Student: What surface does this minibinder cover on its target, the bacterial ribonuclease VapC?

Target: MLIDASVILKWFLDEDDSDKAKVIKDGHISGDFTVVIPDIAIYEIGNALKYASEFSIDDVNRSIEELYELSLDIIAPLPDICNVATEIAYQNNITFYDAFYIALAKELELQFFTADAKLYEKTKHLPFVKLLSKLEFTP

Starting binder: SRREELERELRELKRALNHVKMQRKLLKVLYRFERERAGRRGGEPSPAITAAYEEDLASLEARIAALEAQIAAVEAELA

Predicted complex (target, then binder):
């Protein structure tokens, strides 16, 4: 499965649906399934944690270190997938960053899980785009 | 304990297998794009591109088979 920063942030910030996000994290740790992210997700997480109240420099650094220790499949941008992301961004009126998550999931034939309800509403006509809050069973 | 060590090893082997399977999937996607590019020019990817792909694929498949055998051995010991 592919996830975005909105799901990963629930591992660190203890927000709504953090229990569902934890099932995804635990499934990766156990080897039951793989979790894939594009490398841009790391920048988005670092930026979001920097703006989280009560997070110090050491808290952000430790969180990023823990993220890498999970050994997620981190995928760098690829030209042909970027071209798909461009089409998705224009067709759905979303940012290129959000479109890249969807493009990568499409090309790798993965389910994409997001906790961003606005992104979900714009893209839910794509059958592989899923909202974390609606997850009742993690495969 | 021995059981705890085997269970940890099994989880590590499963994660490694999942990673190599993802790399194989990505390699196939990249080669599909190479074929599409060459097809727009009315041809096939160069022999060098196809040979590199076939070599990388064979290497990944050999690693997958080895990991599957190691997982099976650990699972048999845990049974």
């Amino acid at each position: 499965m592919l996830i975005d920063a909105s799901v990963i942030l629930k591992w660190f910030l203890d927000e709504d649906d953090s229990d569902k996000a934890k099932v995804i994290k635990d499934g990766h740790i156990s080897g039951d399934f793989t979790v894939v992210i594009p490398d841009i997700a790391i920048y988005e997480i670092g930026n979001a944690l920097k703006y989280a109240s009560e997070f110090s420099i050491d808290d952000v650094n430790r969180s990023i270190e823990e993220l890498y220790e999970l050994s997620l499949d981190i995928i760098a941008p690829l030209p042909d997938i970027c071209n798909v992301a461009t089409e998705i961004a224009y067709q759905n009126n979303i940012t290129f960053y959000d479109a890249f998550y969807i493009a990568l999931a499409k090309e790798l034939e993965l389910q994409f899980f997001t906790a961003d309800a606005k992104l979900y509403e714009k893209t839910k006509h794509l059958p592989f785009v899923k909202l974390l809050s609606k997850l009742e069973f993690t495969p | 304990s021995r059981r705890e060590e085997l269970e940890r090893e099994l989880r590590e082997l499963k994660r490694a297998l999942n990673h190599v399977k993802m790399q194989r999937k990505l390699l196939k996607v990249l080669y599909r794009f190479e074929r599409e590019r060459a097809g727009r020019r009315g041809g096939e990817p160069s022999p060098a591109i196809t040979a590199a792909y076939e070599e990388d694929l064979a290497s990944l498949e050999a690693r997958i088979a080895a990991l599957e055998a190691q997982i099976a051995a650990v699972e048999a010991e845990l049974a």

Tutor: A patch of helices, strands and loops, where hydrophobic side chains lie among acidic ones and exposed backbone. The 79-residue binder lays its first helix across it. All the structures and binding outcomes here are predictions from modeled complexes, with nothing measured. Each mutant is made from the baseline, the best design so far, and compared with it.

Student: Which is predicted to bind more strongly, N18D or the baseline?

Tutor: The baseline. Binder Asn18 hydrogen-bonds to the backbone of target Gly31, whereas Asp bonds to target Thr34 instead. Binder Lys14 also loses Gly31, though Arg15 gains target His28. Charged Asp cannot donate a hydrogen bond, which may explain the setback.

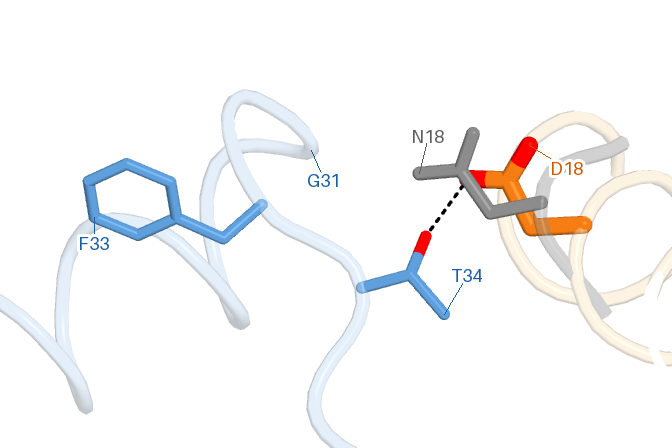
N18D near target Gly31, Phe33 and Thr34, with the old side chain gray, the new one orange and target residues blue. Here and below, any dashes link polar atoms that lie close in one sampled model; the text goes by what most predictions agree on, which may be fewer bonds.

Student: Is predicted binding up, down or flat with R11K+R15E+F33L?

Tutor: Far down. Binder Arg11 originally touches target Ser30, Arg15 bonds to the backbone of target Ile29, and binder Phe33 rests against target Asp80 and Glu107. The mutant has no reliable placement, so the contacts cannot single out a culprit.

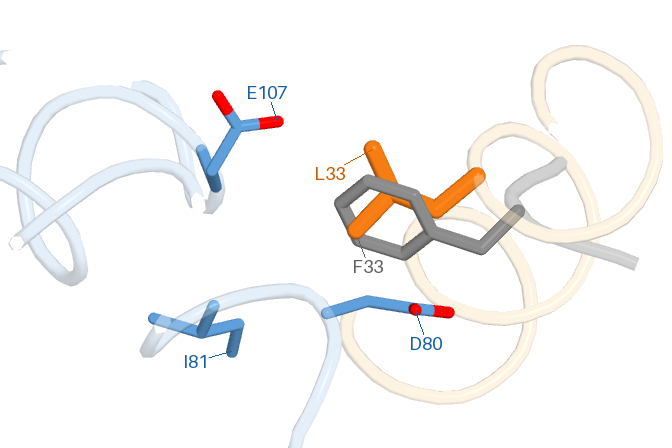
F33L with target Asp80, Ile81 and Glu107.

Student: Is H19R+F33K+A52D expected to be beneficial, detrimental or neutral?

Tutor: Severely detrimental. It replaces binder His19, which hydrogen-bonds to target Asp73, along with the binder's Phe33 ring. Its Ala52, in the second helix, has no lasting contact. The new complex is too uncertain to interpret.

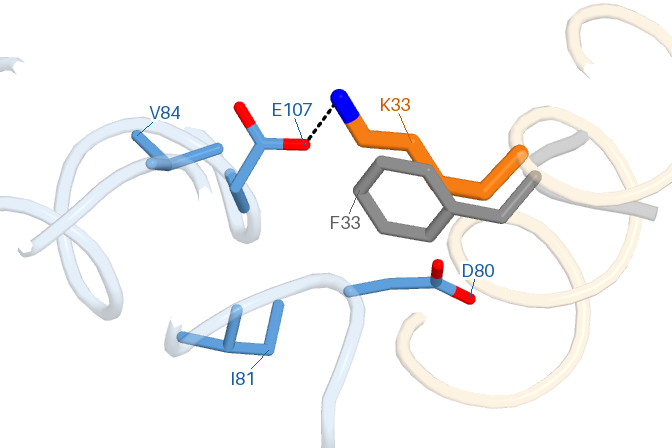
F33K with target Asp80, Ile81, Val84 and Glu107.

Student: Do predictions class K14Y+F33W as affinity-enhancing, affinity-reducing or neutral?

Tutor: Affinity-reducing. Binder Lys14 rests on target Gly31, while Tyr only grazes that area. Trp keeps the old ring's partners, adds target Leu78 and Ile81, and hydrogen-bonds to Glu107. Extra contacts do not guarantee a better design.

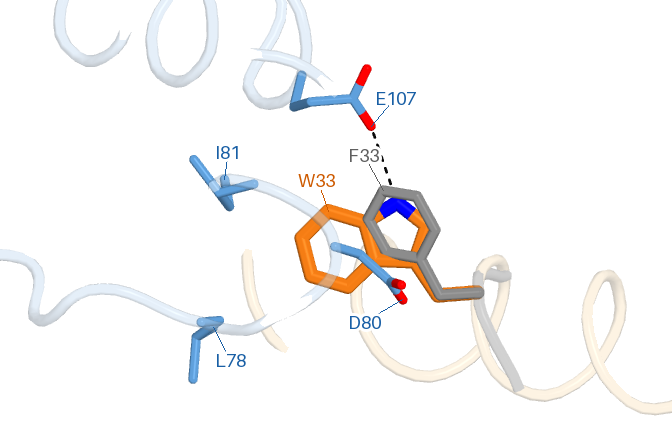
F33W with target Leu78, Asp80, Ile81 and Glu107.

Student: Is R40E predicted to strengthen or weaken binding?

Tutor: Neither; it stays about the same. At this position late in the binder's first helix, neither Arg nor Glu steadily touches the target, probably explaining why the charge reversal is tolerated.

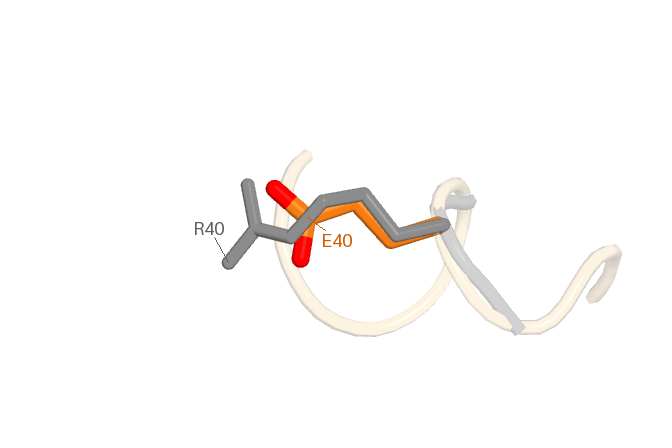
R40E, with no target residue near enough to draw.

Student: How does K14I+N18H+R37N rank against the baseline?

Tutor: The baseline is predicted to bind more strongly. In the binder, Ile14 still touches target Gly31, and His18 keeps the backbone bond there while adding one to target Thr34. But Asn37 gives up Arg's salt bridge to target Asp80, a plausible cost that is not tested alone.

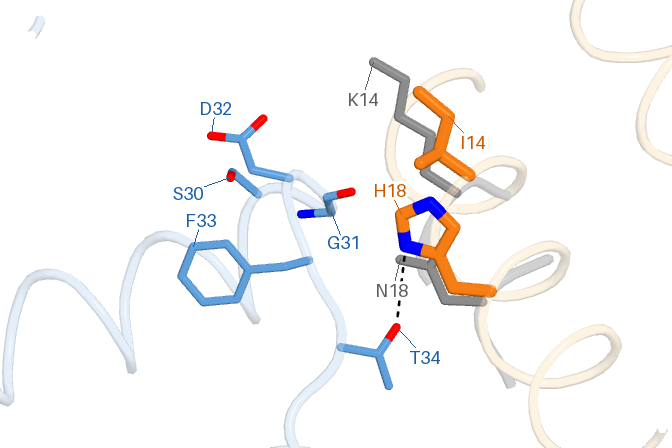
N18H and K14I with target Ser30, Gly31, Asp32, Phe33 and Thr34.

Student: Up, down or flat for L26M+R37K?

Tutor: Predicted binding is flat, so neither is kept. Binder Met26 extends Leu's contact with target Leu108 to Ile75 and Ile81, without evident gain. Lys preserves the positive charge and the bridge to target Asp80.

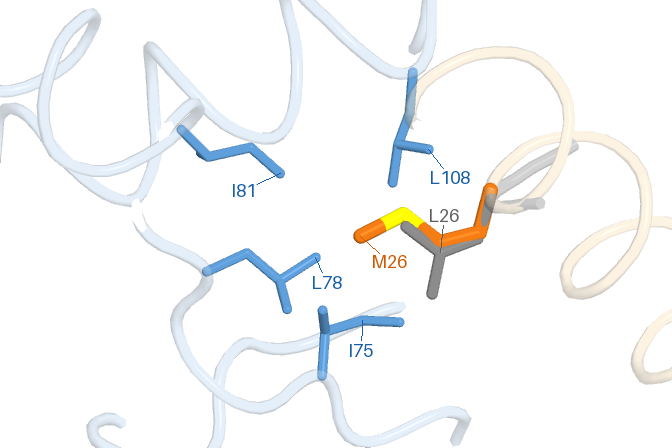
L26M with target Ile75, Leu78, Ile81 and Leu108.

Student: Which label fits R11K+F33M: beneficial, detrimental or neutral?

Tutor: Detrimental, by prediction. Lys still touches target Ser30, and Met keeps target Asp80 and Glu107 while adding Ile81. These contacts do not explain the decline, though a flexible chain may fit less well than a flat ring.

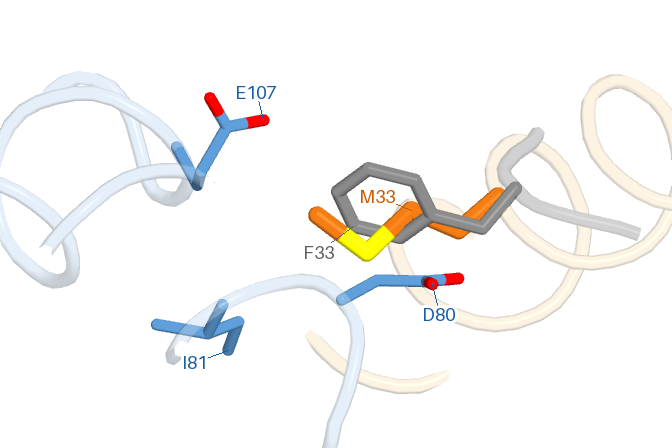
F33M with target Asp80, Ile81 and Glu107.

Student: How would you classify the effect of M22V on affinity?

Tutor: Affinity-enhancing in the model, and it becomes the baseline. Val keeps Met's contacts with target Val36 and Asp73 but lets go of Leu110. Binder Asn18 gains hydrogen bonds to target Thr34 and the backbone of target Phe33, and binder Arg15 meets target His28. A compact side chain mid-helix may let its neighbors settle closer.

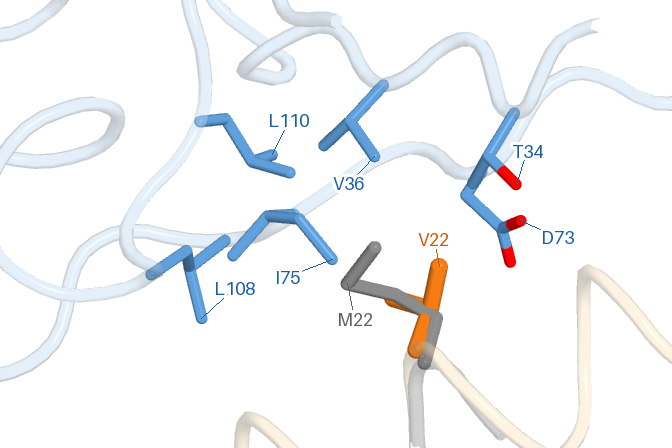
M22V with target Thr34, Val36, Asp73, Ile75, Leu108 and Leu110.

Student: Should R11P+L17R+L26M strengthen or weaken binding?

Tutor: It is predicted to strengthen it, and all three carry forward. Binder Pro11 keeps target Ser30, Arg17 brushes target Gly31 where Leu has no steady contact, and Met26 touches target Ile75 and Leu108, as Leu does in the M22V design. Such similar contacts leave the source of the gain unclear.

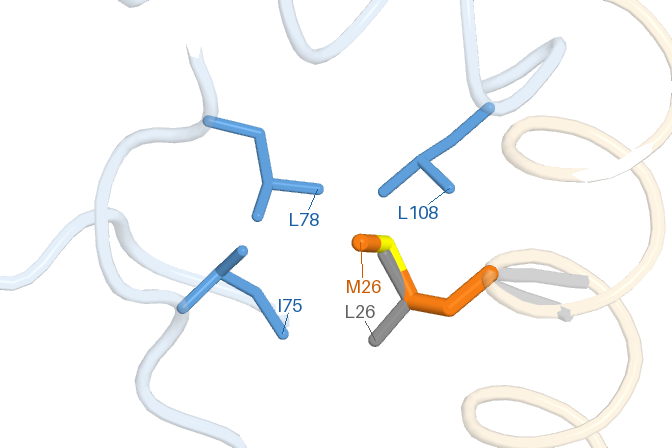
L26M with target Ile75, Leu78 and Leu108.

Student: Which should bind more strongly, M26L+R32K+A66S or this baseline?

Tutor: Neither; the predictions look equivalent, so the baseline stays. Binder Leu26 keeps Met's partners. Lys32 retains Arg's salt bridge to target Glu107 without its backbone bond, and position 66, in the binder's second helix, stays off the interface. Met therefore seems dispensable here.

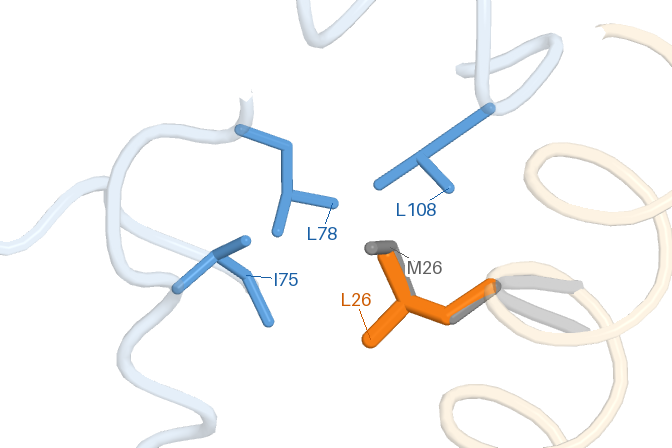
M26L with target Ile75, Leu78 and Leu108.

Student: Does A16G+R63Q send modeled binding up or down, or leave it flat?

Tutor: Flat. These positions, one in each binder helix, have no steady target contact before or after. Gly can destabilize a helix, but no penalty shows here.

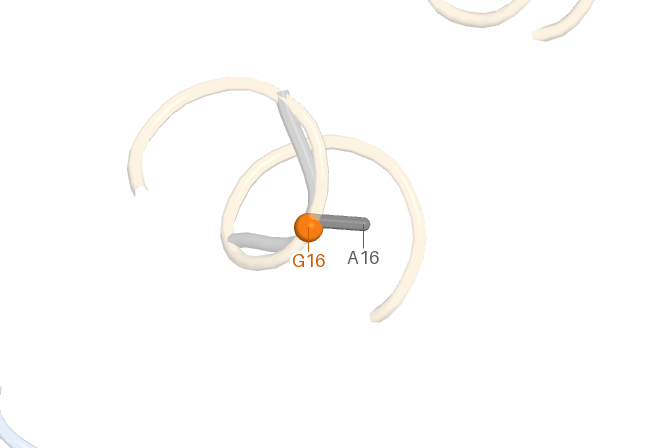
A16G, with no target residue close enough to show.

Student: Is R32K alone beneficial, detrimental or neutral?

Tutor: Neutral for predicted binding, and it is not adopted. Lys again loses the backbone bond to target Glu107 and keeps the salt bridge, suggesting that positive charge is enough there.

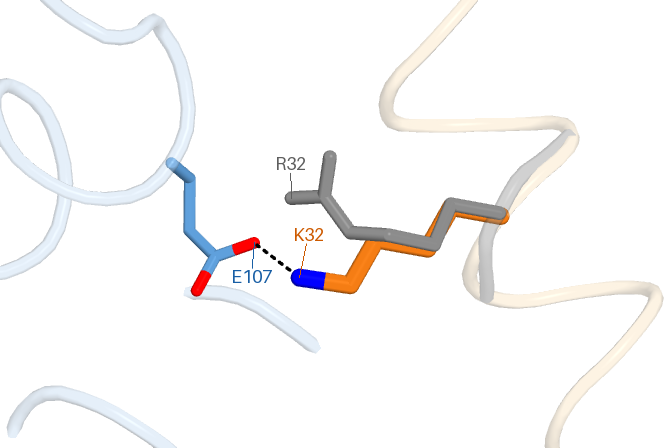
R32K with target Glu107.

Student: Would H19I+V22I+F33N enhance affinity, reduce it or be neutral?

Tutor: It reduces predicted affinity. Binder Ile19 touches target Asp73 but cannot hydrogen-bond as His does. Ile22 trades target Asp73 for Thr34 and Leu110. Binder Asn33 bonds to target Asp80 but loses the ring's contacts with Ile81 and Glu107. Neighboring contacts shift too, so the missing His bond and ring are only suspects.

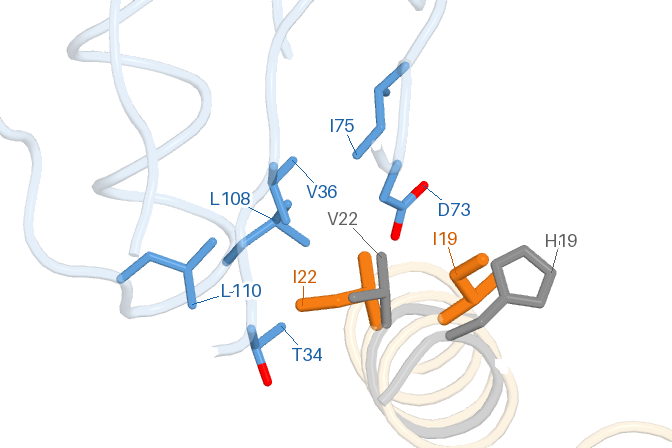
V22I and H19I with target Thr34, Val36, Asp73, Ile75, Leu108 and Leu110.

Student: Is V22I+K25R+L30V expected to strengthen or weaken binding?

Tutor: Neither; it is about the same. Binder Ile22 keeps Val's partners and adds target Thr34. Arg25 retains Lys's bond to the backbone of target Leu108, gaining Glu109's backbone but losing Leu110. Binder Val30, shorter than Leu, scarcely reaches target Leu78, which binder Met26 now touches. Small gains and losses may cancel.

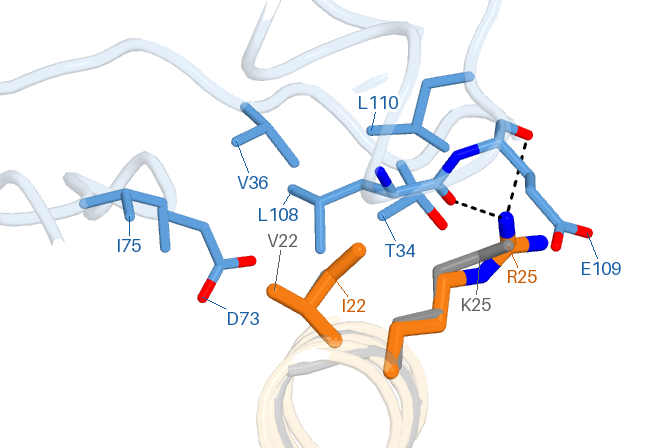
V22I and K25R with target residues including Thr34, Val36, Asp73, Leu108 and Glu109.

Student: Where does R15N+M26F+F33M rank beside the baseline?

Tutor: The baseline is predicted to bind far more strongly. Binder Asn15 bonds to the backbone of target His28 and Ile29 but lacks Arg's packing against them. Binder Phe26 trades target Leu108 for Leu78, while binder Met33 keeps the ring's partners. Binder Asn18 also loses its bond to target Phe33. The helix may sit less well, though no single mutation can be blamed.

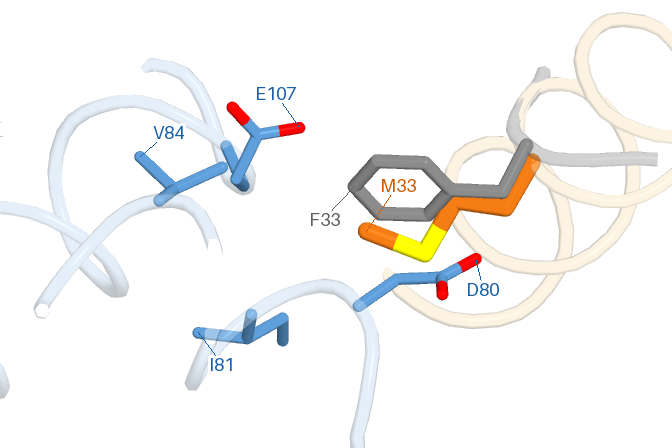
F33M with target Asp80, Ile81, Val84 and Glu107.

Student: And S1G: up, down or flat?

Tutor: Flat, as computed. The binder's first residue lies in a loop, where neither Ser nor Gly has a lasting hold on the target.

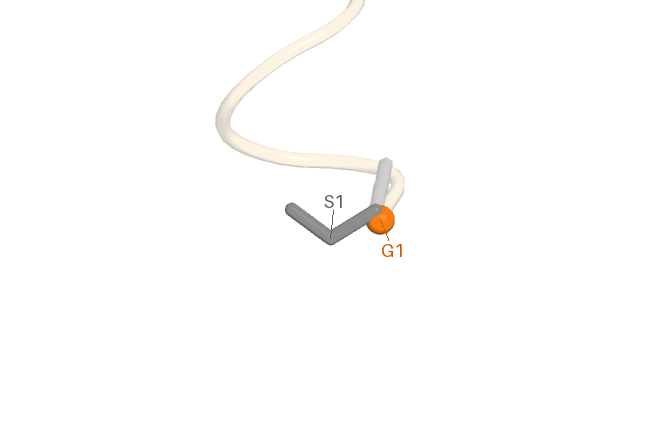
S1G, with no target residue within drawing range.

Student: Would you call L30K+R32K beneficial, detrimental or neutral?

Tutor: Beneficial in the predictions, and both join the baseline. Binder Lys30 touches target Leu78 as Leu does, and Lys32 keeps the bridge to target Glu107. The binder's Lys25, Met26 and Phe33 gain target Leu108, Leu78 and Val84, respectively. Since R32K alone is neutral, L30K probably drives the gain, alone or in combination. Lys may supply a hydrocarbon stem for packing and a charge suited to this acidic neighborhood.

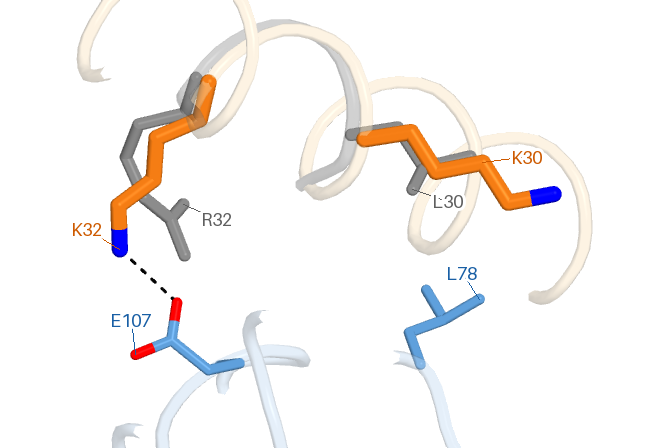
R32K and L30K with target Leu78 and Glu107.

Student: Is N18H+V22F+F33Y affinity-enhancing, affinity-reducing or neutral?

Tutor: Sharply affinity-reducing in the model. Binder His18 loses Asn's bond to the backbone of target Phe33. Binder Phe22 adds target Ile75, while binder Tyr33 swaps target Val84 for Ile81 and hydrogen-bonds to Glu107. Binder Met26 loses target Ile75 and Leu78, and binder Lys25 loses target Leu110. The added bulk may displace these neighbors.

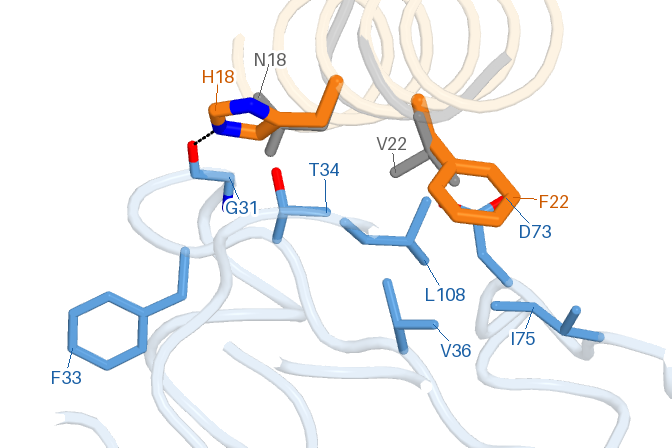
N18H and V22F with target residues including Gly31, Phe33, Thr34, Val36, Asp73 and Ile75.

Student: Which design comes out best overall?

Tutor: The one carrying R11P+L17R+M22V+L26M+L30K+R32K. It is predicted to bind far better than the start, with a confidently modeled interface.

Final binder: SRREELERELPELKRARNHVKVQRKMLKVKYKFERERAGRRGGEPSPAITAAYEEDLASLEARIAALEAQIAAVEAELA

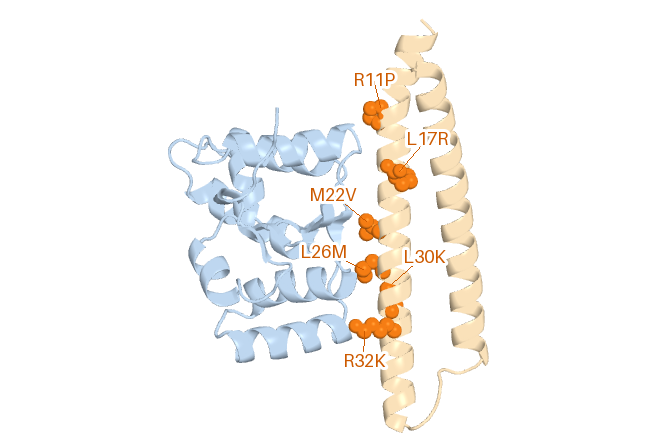
The final complex, with the target pale blue, the binder pale orange and side chains that differ from the start as orange spheres.

Student: So what does this target want from a binder?

Tutor: The predictions favor a helix with hydrogen bonds at one end, modest hydrophobic side chains in the middle and positive charges at the other end. The binder's Arg15 and Asn18 engage exposed target backbone, and its His19 bonds to target Asp73. Binder position 22 suits compact Val against target Val36, with Ile tolerated in one combination, and position 26 takes Met or Leu against target Ile75 and Leu108.

Further along the binder, Lys25 and Val29 meet target Leu108, and Lys30 lies on target Leu78. Lys or Arg at binder positions 32 and 37 pairs with target Glu107 and Asp80, while binder Phe33 rests against both acids.

The predictions argue against Asp at binder position 18. Every mutant replacing the binder's Arg15, Asn18, His19 or Phe33 fares worse, as do those with Phe at 22 or 26 or Asn at 37. Apart from N18D, those mutations come in combinations, so treat them as changes to avoid while their individual costs remain uncertain.